# Mutating a minibinder against a mealworm odorant-binding protein

The target is odorant-binding protein 16 from Tenebrio molitor.

Target sequence: MRHLVLIVATVIASTQAVLTDKQIQQLQKHTKVCRAETGVSLELIAKARNGDFADDLKLKEHFLCVGKRFGLATESGQIDLHVLRNRVRKATASEEETDNIVSKCVVKKDTPRETFFELSKCIHVNLPDFAPGD

Starting binder: SEERRRKRREARRLLREYKENPPDDPREVLRIMRAVVQLLKDDDFLTPEERRVRRAYRETMQYLFFLAPDGGDDSDDADARLAAAAFAAALAA

All structures and binding effects here are computed, and none has been tested by experiment.

1. The first design carries Y63R and F65Y in the binder's third helix. Y63 touches target L19 and Q23, while F65 nestles among L72, R87, V88 and F130. Predicted binding is far weaker than for the starting binder, our reference, and no reliable pose emerges. Both mutations add polarity beside greasy residues, so either could be responsible.

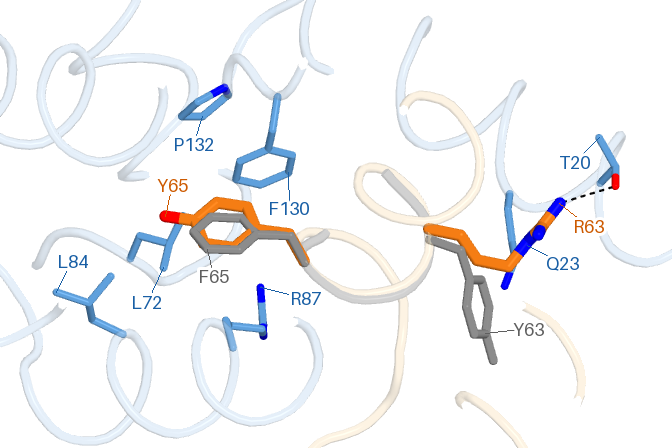
F65Y and Y63R near target Q23, L72 and F130, with old side chains gray, new ones orange and target residues blue. Only one of the repeated predictions is pictured each time, with dashes for its possible hydrogen bonds; a bond that most other predictions lack is treated as absent in the text.

2. Next come R58W and P69R. R58, in helix 3, forms salt bridges with target D129 and D134, and the backbone of loop residue P69 hydrogen-bonds to target K90. The design badly underperforms in silico, and its placement is uncertain. Losing the charge pairing or loosening the loop could explain this.

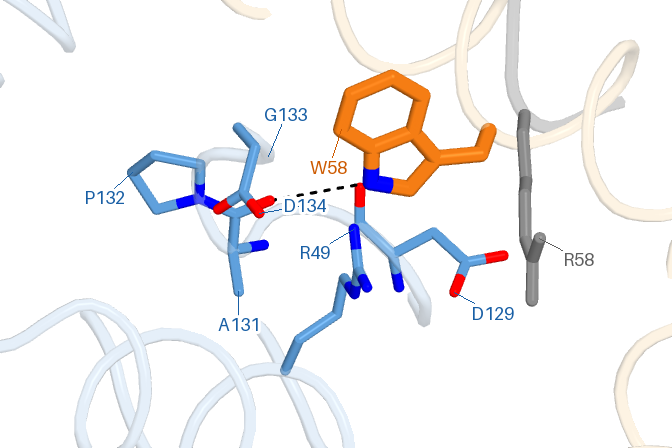
R58W beside target D129 and D134.

3. V37W changes a helix 2 residue resting against target D129, and F65G removes the ring near target V88 and F130. Predicted binding drops sharply, with no trustworthy pose. Glycine probably leaves a cavity and destabilizes the helix, though the bulky tryptophan may also interfere.

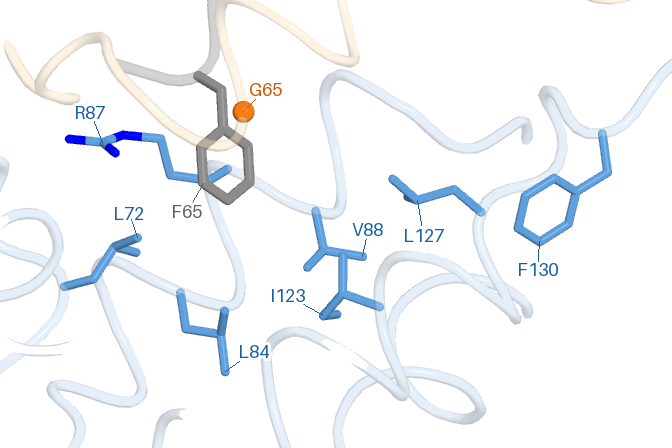
F65G among target L72, V88 and F130.

4. L64I alters a helix 3 leucine lying against target K90 and A91. Predicted binding is essentially unchanged, and the reference stays. Isoleucine keeps the K90 contact but not A91, while binder M61 and A68 lose touch with target F130 and K90, respectively. Similar size and greasiness may explain the tolerance.

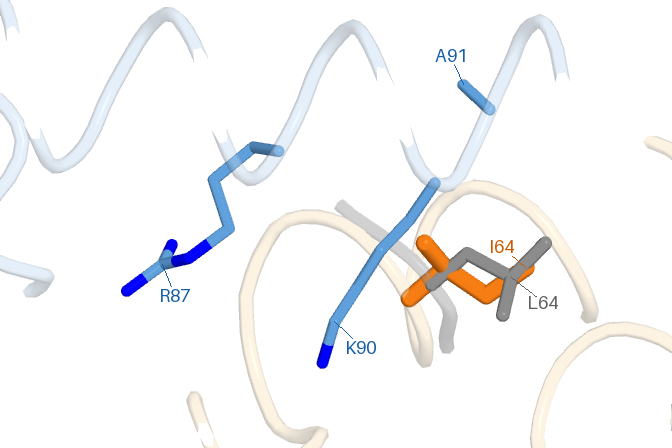
L64I beside target K90 and A91.

5. A68D and D79L both concern target K90, which touches the loop alanine and forms a salt bridge with the helix 4 aspartate. The design is far inferior by the score and cannot be placed with confidence. A new loop charge apparently cannot replace that bridge, or is itself disruptive.

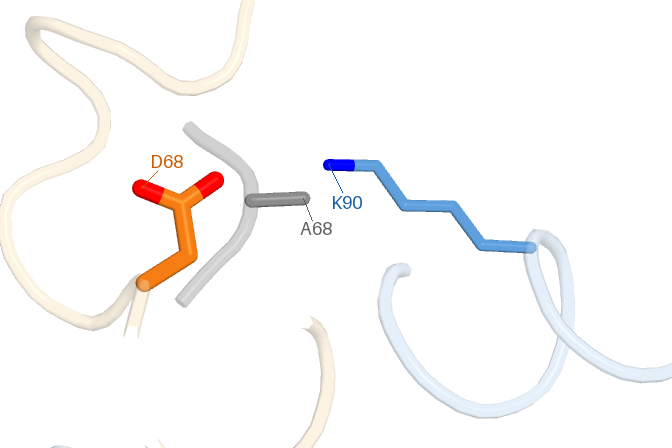
A68D near target K90.

6. E59R and F66L both fall in helix 3. E59 contacts target L19, and F66 sits among target L27, F70, F130 and P132. Predicted binding is weaker, and the pose is uncertain. Leucine may underfill this aromatic site, but the charge reversal could matter too.

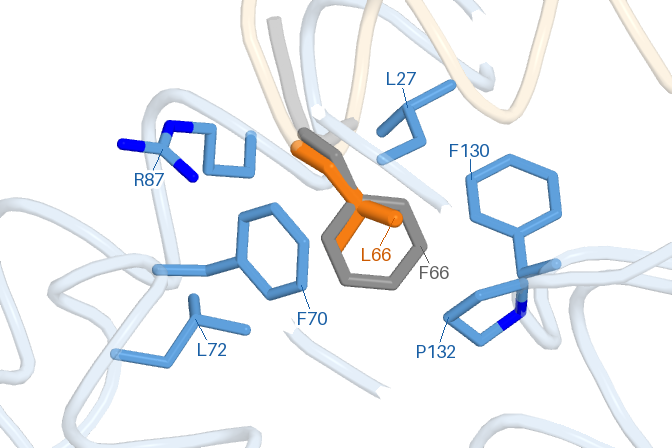
F66L among target L27, F70, F130 and P132.

7. This design pairs F65T, at the site lined by target L72, V88 and F130, with A89Q, where helix 4 grazes target Q16. The mutations are predicted to diminish binding greatly, and no dependable pose results. Small, polar threonine is the likelier culprit, since binder A89 makes so little contact.

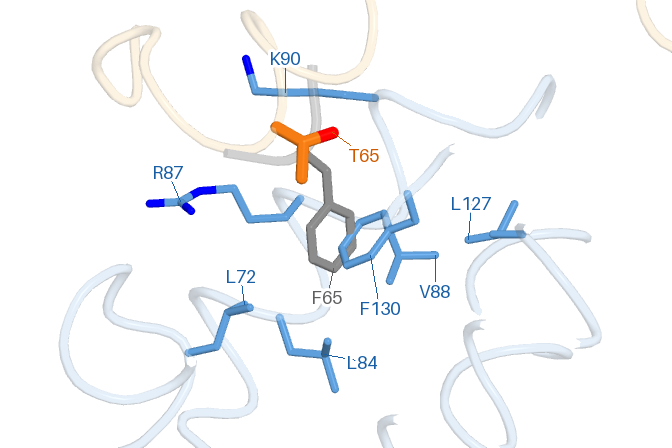
F65T near target L72, V88 and F130.

8. R58D, on its own, reverses the charge that pairs with target D129 and D134. The design underperforms in silico and has no well-defined pose. An aspartate would probably repel the acidic residues that arginine attracts.

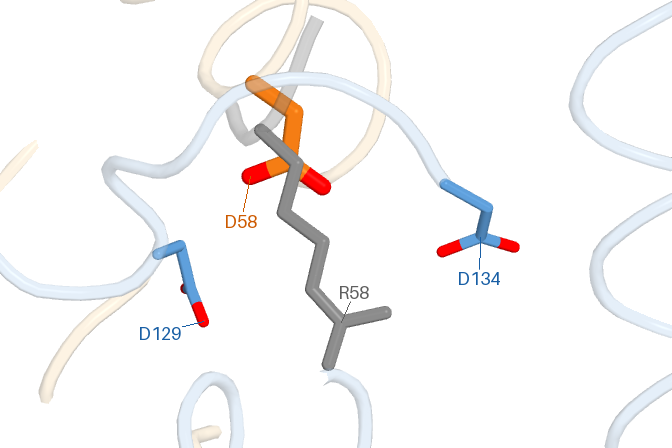
R58D facing target D129 and D134.

9. Y63L replaces the ring touching target L19 and Q23, while L82F enlarges a helix 4 residue that only brushes target V18. Predicted binding is much weaker, with no convincing placement. Leucine may lack tyrosine's broad contact surface, or phenylalanine may crowd its surroundings.

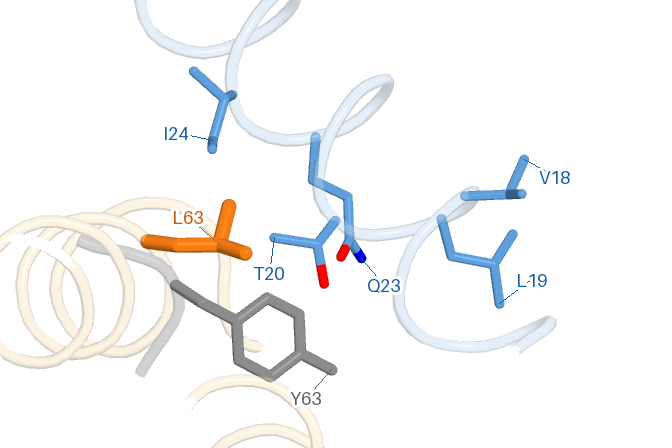
Y63L near target L19 and Q23.

10. A68P changes only the loop alanine against target K90, just ahead of binder P69. The design is greatly inferior by the score, and its pose is unreliable. Consecutive prolines may force the loop out of the shape that suits K90.

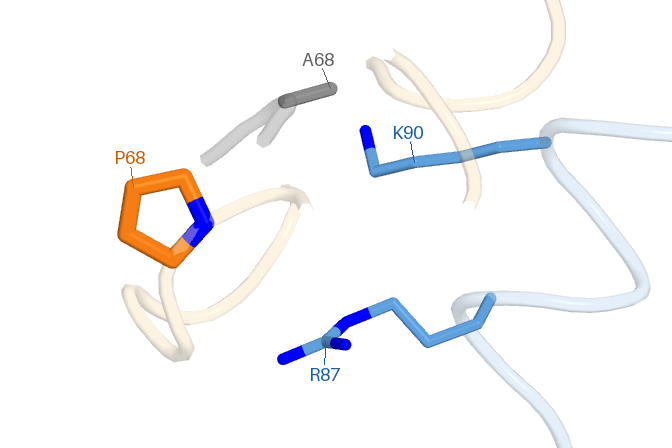
A68P near target R87 and K90, with the variant laid onto the earlier design's pose.

11. E59S shortens the side chain touching target L19, and D79E lengthens the one paired with target K90. The modelled interface deteriorates. E79 keeps the salt bridge and binder A68 gains a backbone hydrogen bond to K90, but S59 hardly reaches target V18 and L19. Binder D76 also ends up near the like-charged target E95, so lost contact and repulsion may both contribute.

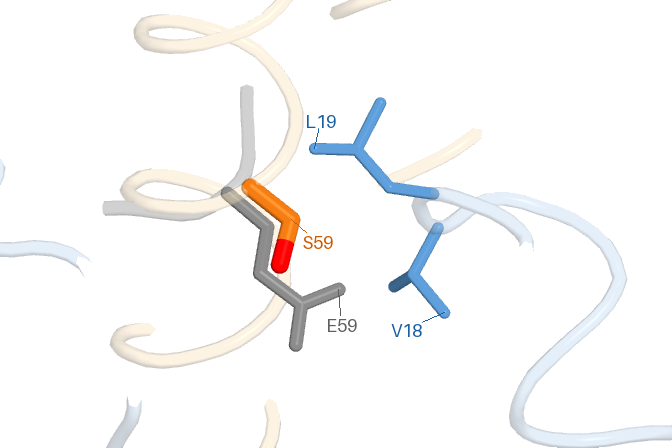
E59S beside target V18 and L19.

12. Now come R34K and L82R. R34, in helix 2, hydrogen-bonds to the backbone of target T92 and touches P128, while L82 skims target V18. The design performs about equally in silico, so neither mutation is kept. K34 forms a salt bridge with target E97 and a hydrogen bond to the N126 backbone, and R82 bonds to the V18 backbone. These gains may simply offset the lost contacts, including binder M61's with target F130.

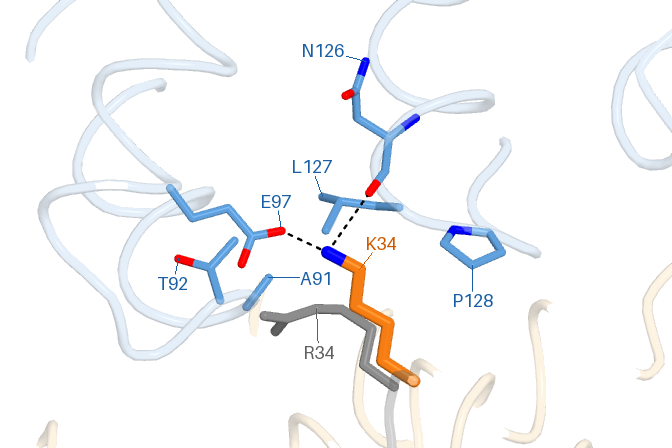
R34K near target T92, E97, N126 and P128.

13. L67F changes a helix 3 leucine lying against target Q23, Q26 and L27, and A89Q again alters the marginal contact with target Q16. Predicted binding falls steeply, and the pose is unresolved. The ring may be too bulky here, although A89Q is never tested alone.

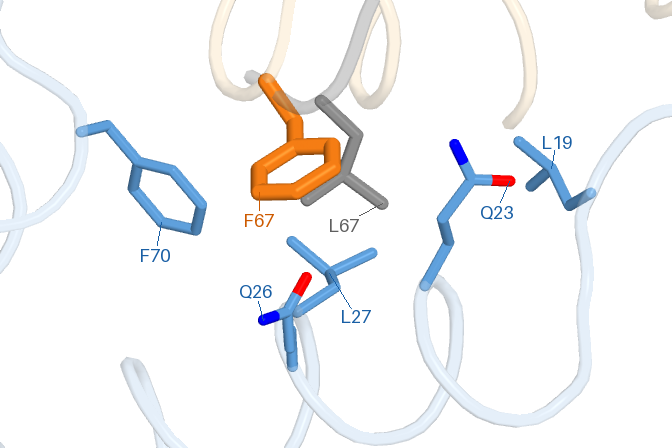
L67F against target Q23, Q26 and L27.

14. M61S and F65E replace helix 3 neighbors that both touch target F130, with M61 also reaching target A91. The design underperforms severely in silico and finds no credible pose. Burying a charge while shrinking the methionine probably undermines the hydrophobic center of the interface.

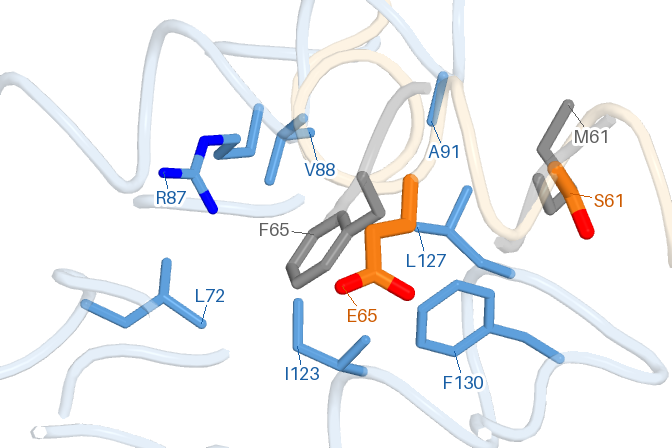
F65E and M61S near target V88, A91 and F130, with the variant laid onto the earlier design's pose.

15. F66Y adds a hydroxyl to the ring among target L27, F70, F130 and P132, and L67I reshapes the side chain against target Q23, Q26 and L27. Predicted binding is stronger, and this becomes the reference. Y66 keeps the ring's partners, while I67 retains Q23 and L27 but leaves Q26. A subtly better fit is plausible, but the contacts show no clear cause.

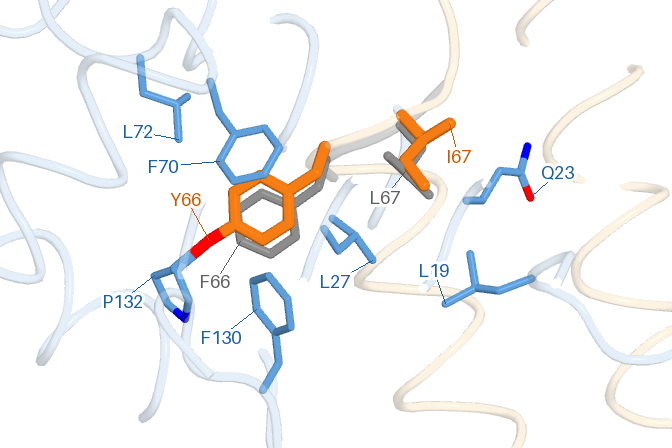
F66Y and L67I near target Q23, L27, F70 and F130.

16. Q38L alters a helix 2 contact with target P128, and K41H changes a loop residue at the fringe of target H124 and V125. The modelled interface improves, so both mutations join the reference. L38 and H41 each rest against P128, and binder R34 reaches target L127, though binder Y63 loses target Q23 and a few other contacts shift. Leucine and a histidine ring may together suit proline's nonpolar surface better.

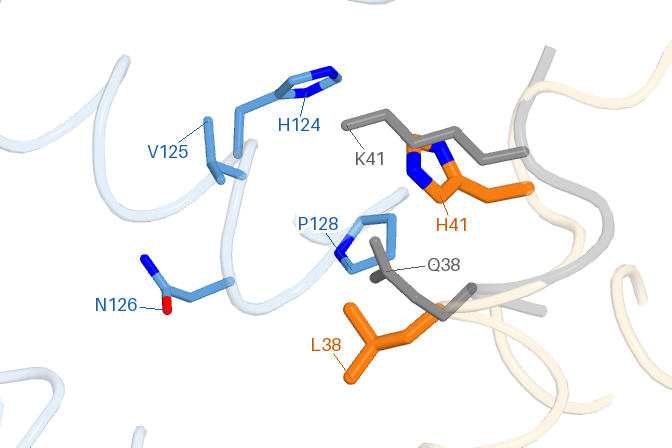
Q38L and K41H near target H124, V125 and P128.

17. L64I returns on the updated reference, where the leucine touches target K90 but no longer A91. The mutation is predicted to boost binding and is carried forward. I64 contacts both residues, and binder R31 and L38 reach target A93 and N126, respectively. The P69 backbone bonds to K90, while binder D76 loses its salt bridge there. The contrast with design 4 suggests that the intervening mutations change how isoleucine fits.

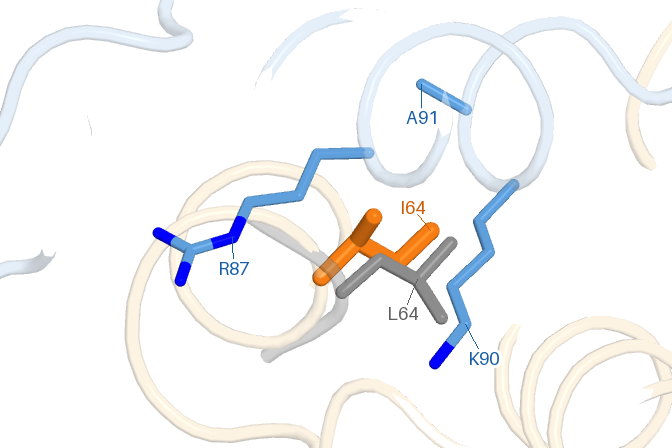
L64I next to target R87, K90 and A91.

18. R58Q neutralizes the arginine that pairs with target D129 and now lies close to target R49, while I64E puts a charge at the contact with target K90 and A91. Predicted binding is far weaker, and the pose is doubtful. Any relief from R49's repulsion seems outweighed by losing the salt bridge, the nonpolar contact, or both.

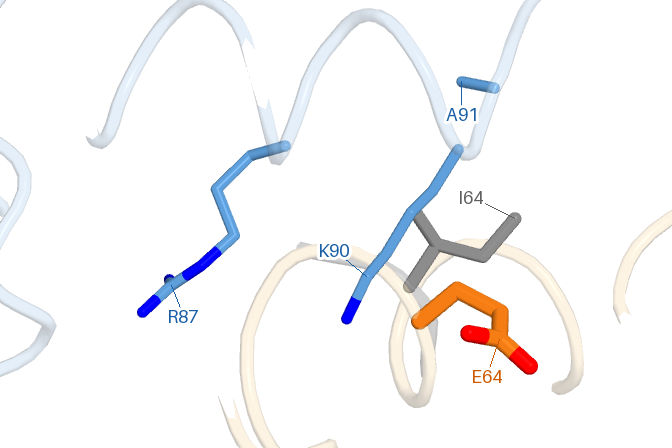
I64E near target R87, K90 and A91.

Design 17 is the best overall, carrying Q38L, K41H, L64I, F66Y and L67I. It is far superior to the starting binder by the score, and its interface is predicted with confidence.

Final binder: SEERRRKRREARRLLREYKENPPDDPREVLRIMRAVVLLLHDDDFLTPEERRVRRAYRETMQYIFYIAPDGGDDSDDADARLAAAAFAAALAA

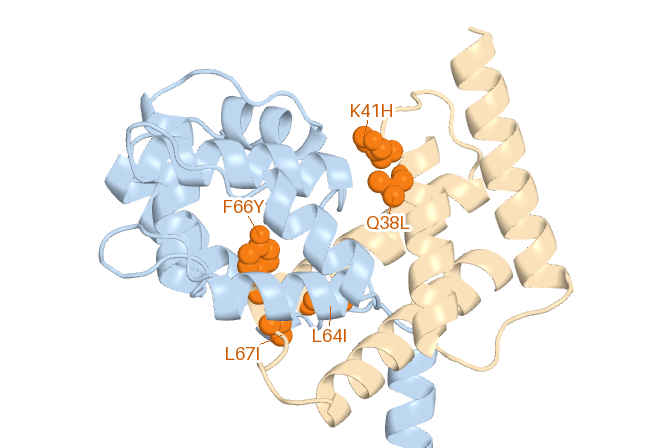
The final complex, with the target pale blue, the binder pale orange and side chains that differ from the start as orange spheres.

For this target, the predictions favor a hydrophobic center on binder helix 3. That means phenylalanine at 65 against target V88 and F130, and an aromatic ring at 66 among target L27, F70 and P132, where the final tyrosine also hydrogen-bonds to the F130 backbone. Around them, the best model has M61, Y63 and isoleucines at 64 and 67, while L38 and H41 cover target P128.

At the edges, the predictions favor complementary charges: binder R58 for target D129, with the final model also pairing binder D70 and D79 with target R87 and K90. They argue against an acid at 58 or a proline at 68, each unfavorable on its own. Small or polar replacements at 65 also look best avoided, as do charges at 63 or 64 and extra bulk at 67, although that evidence comes only from paired mutations.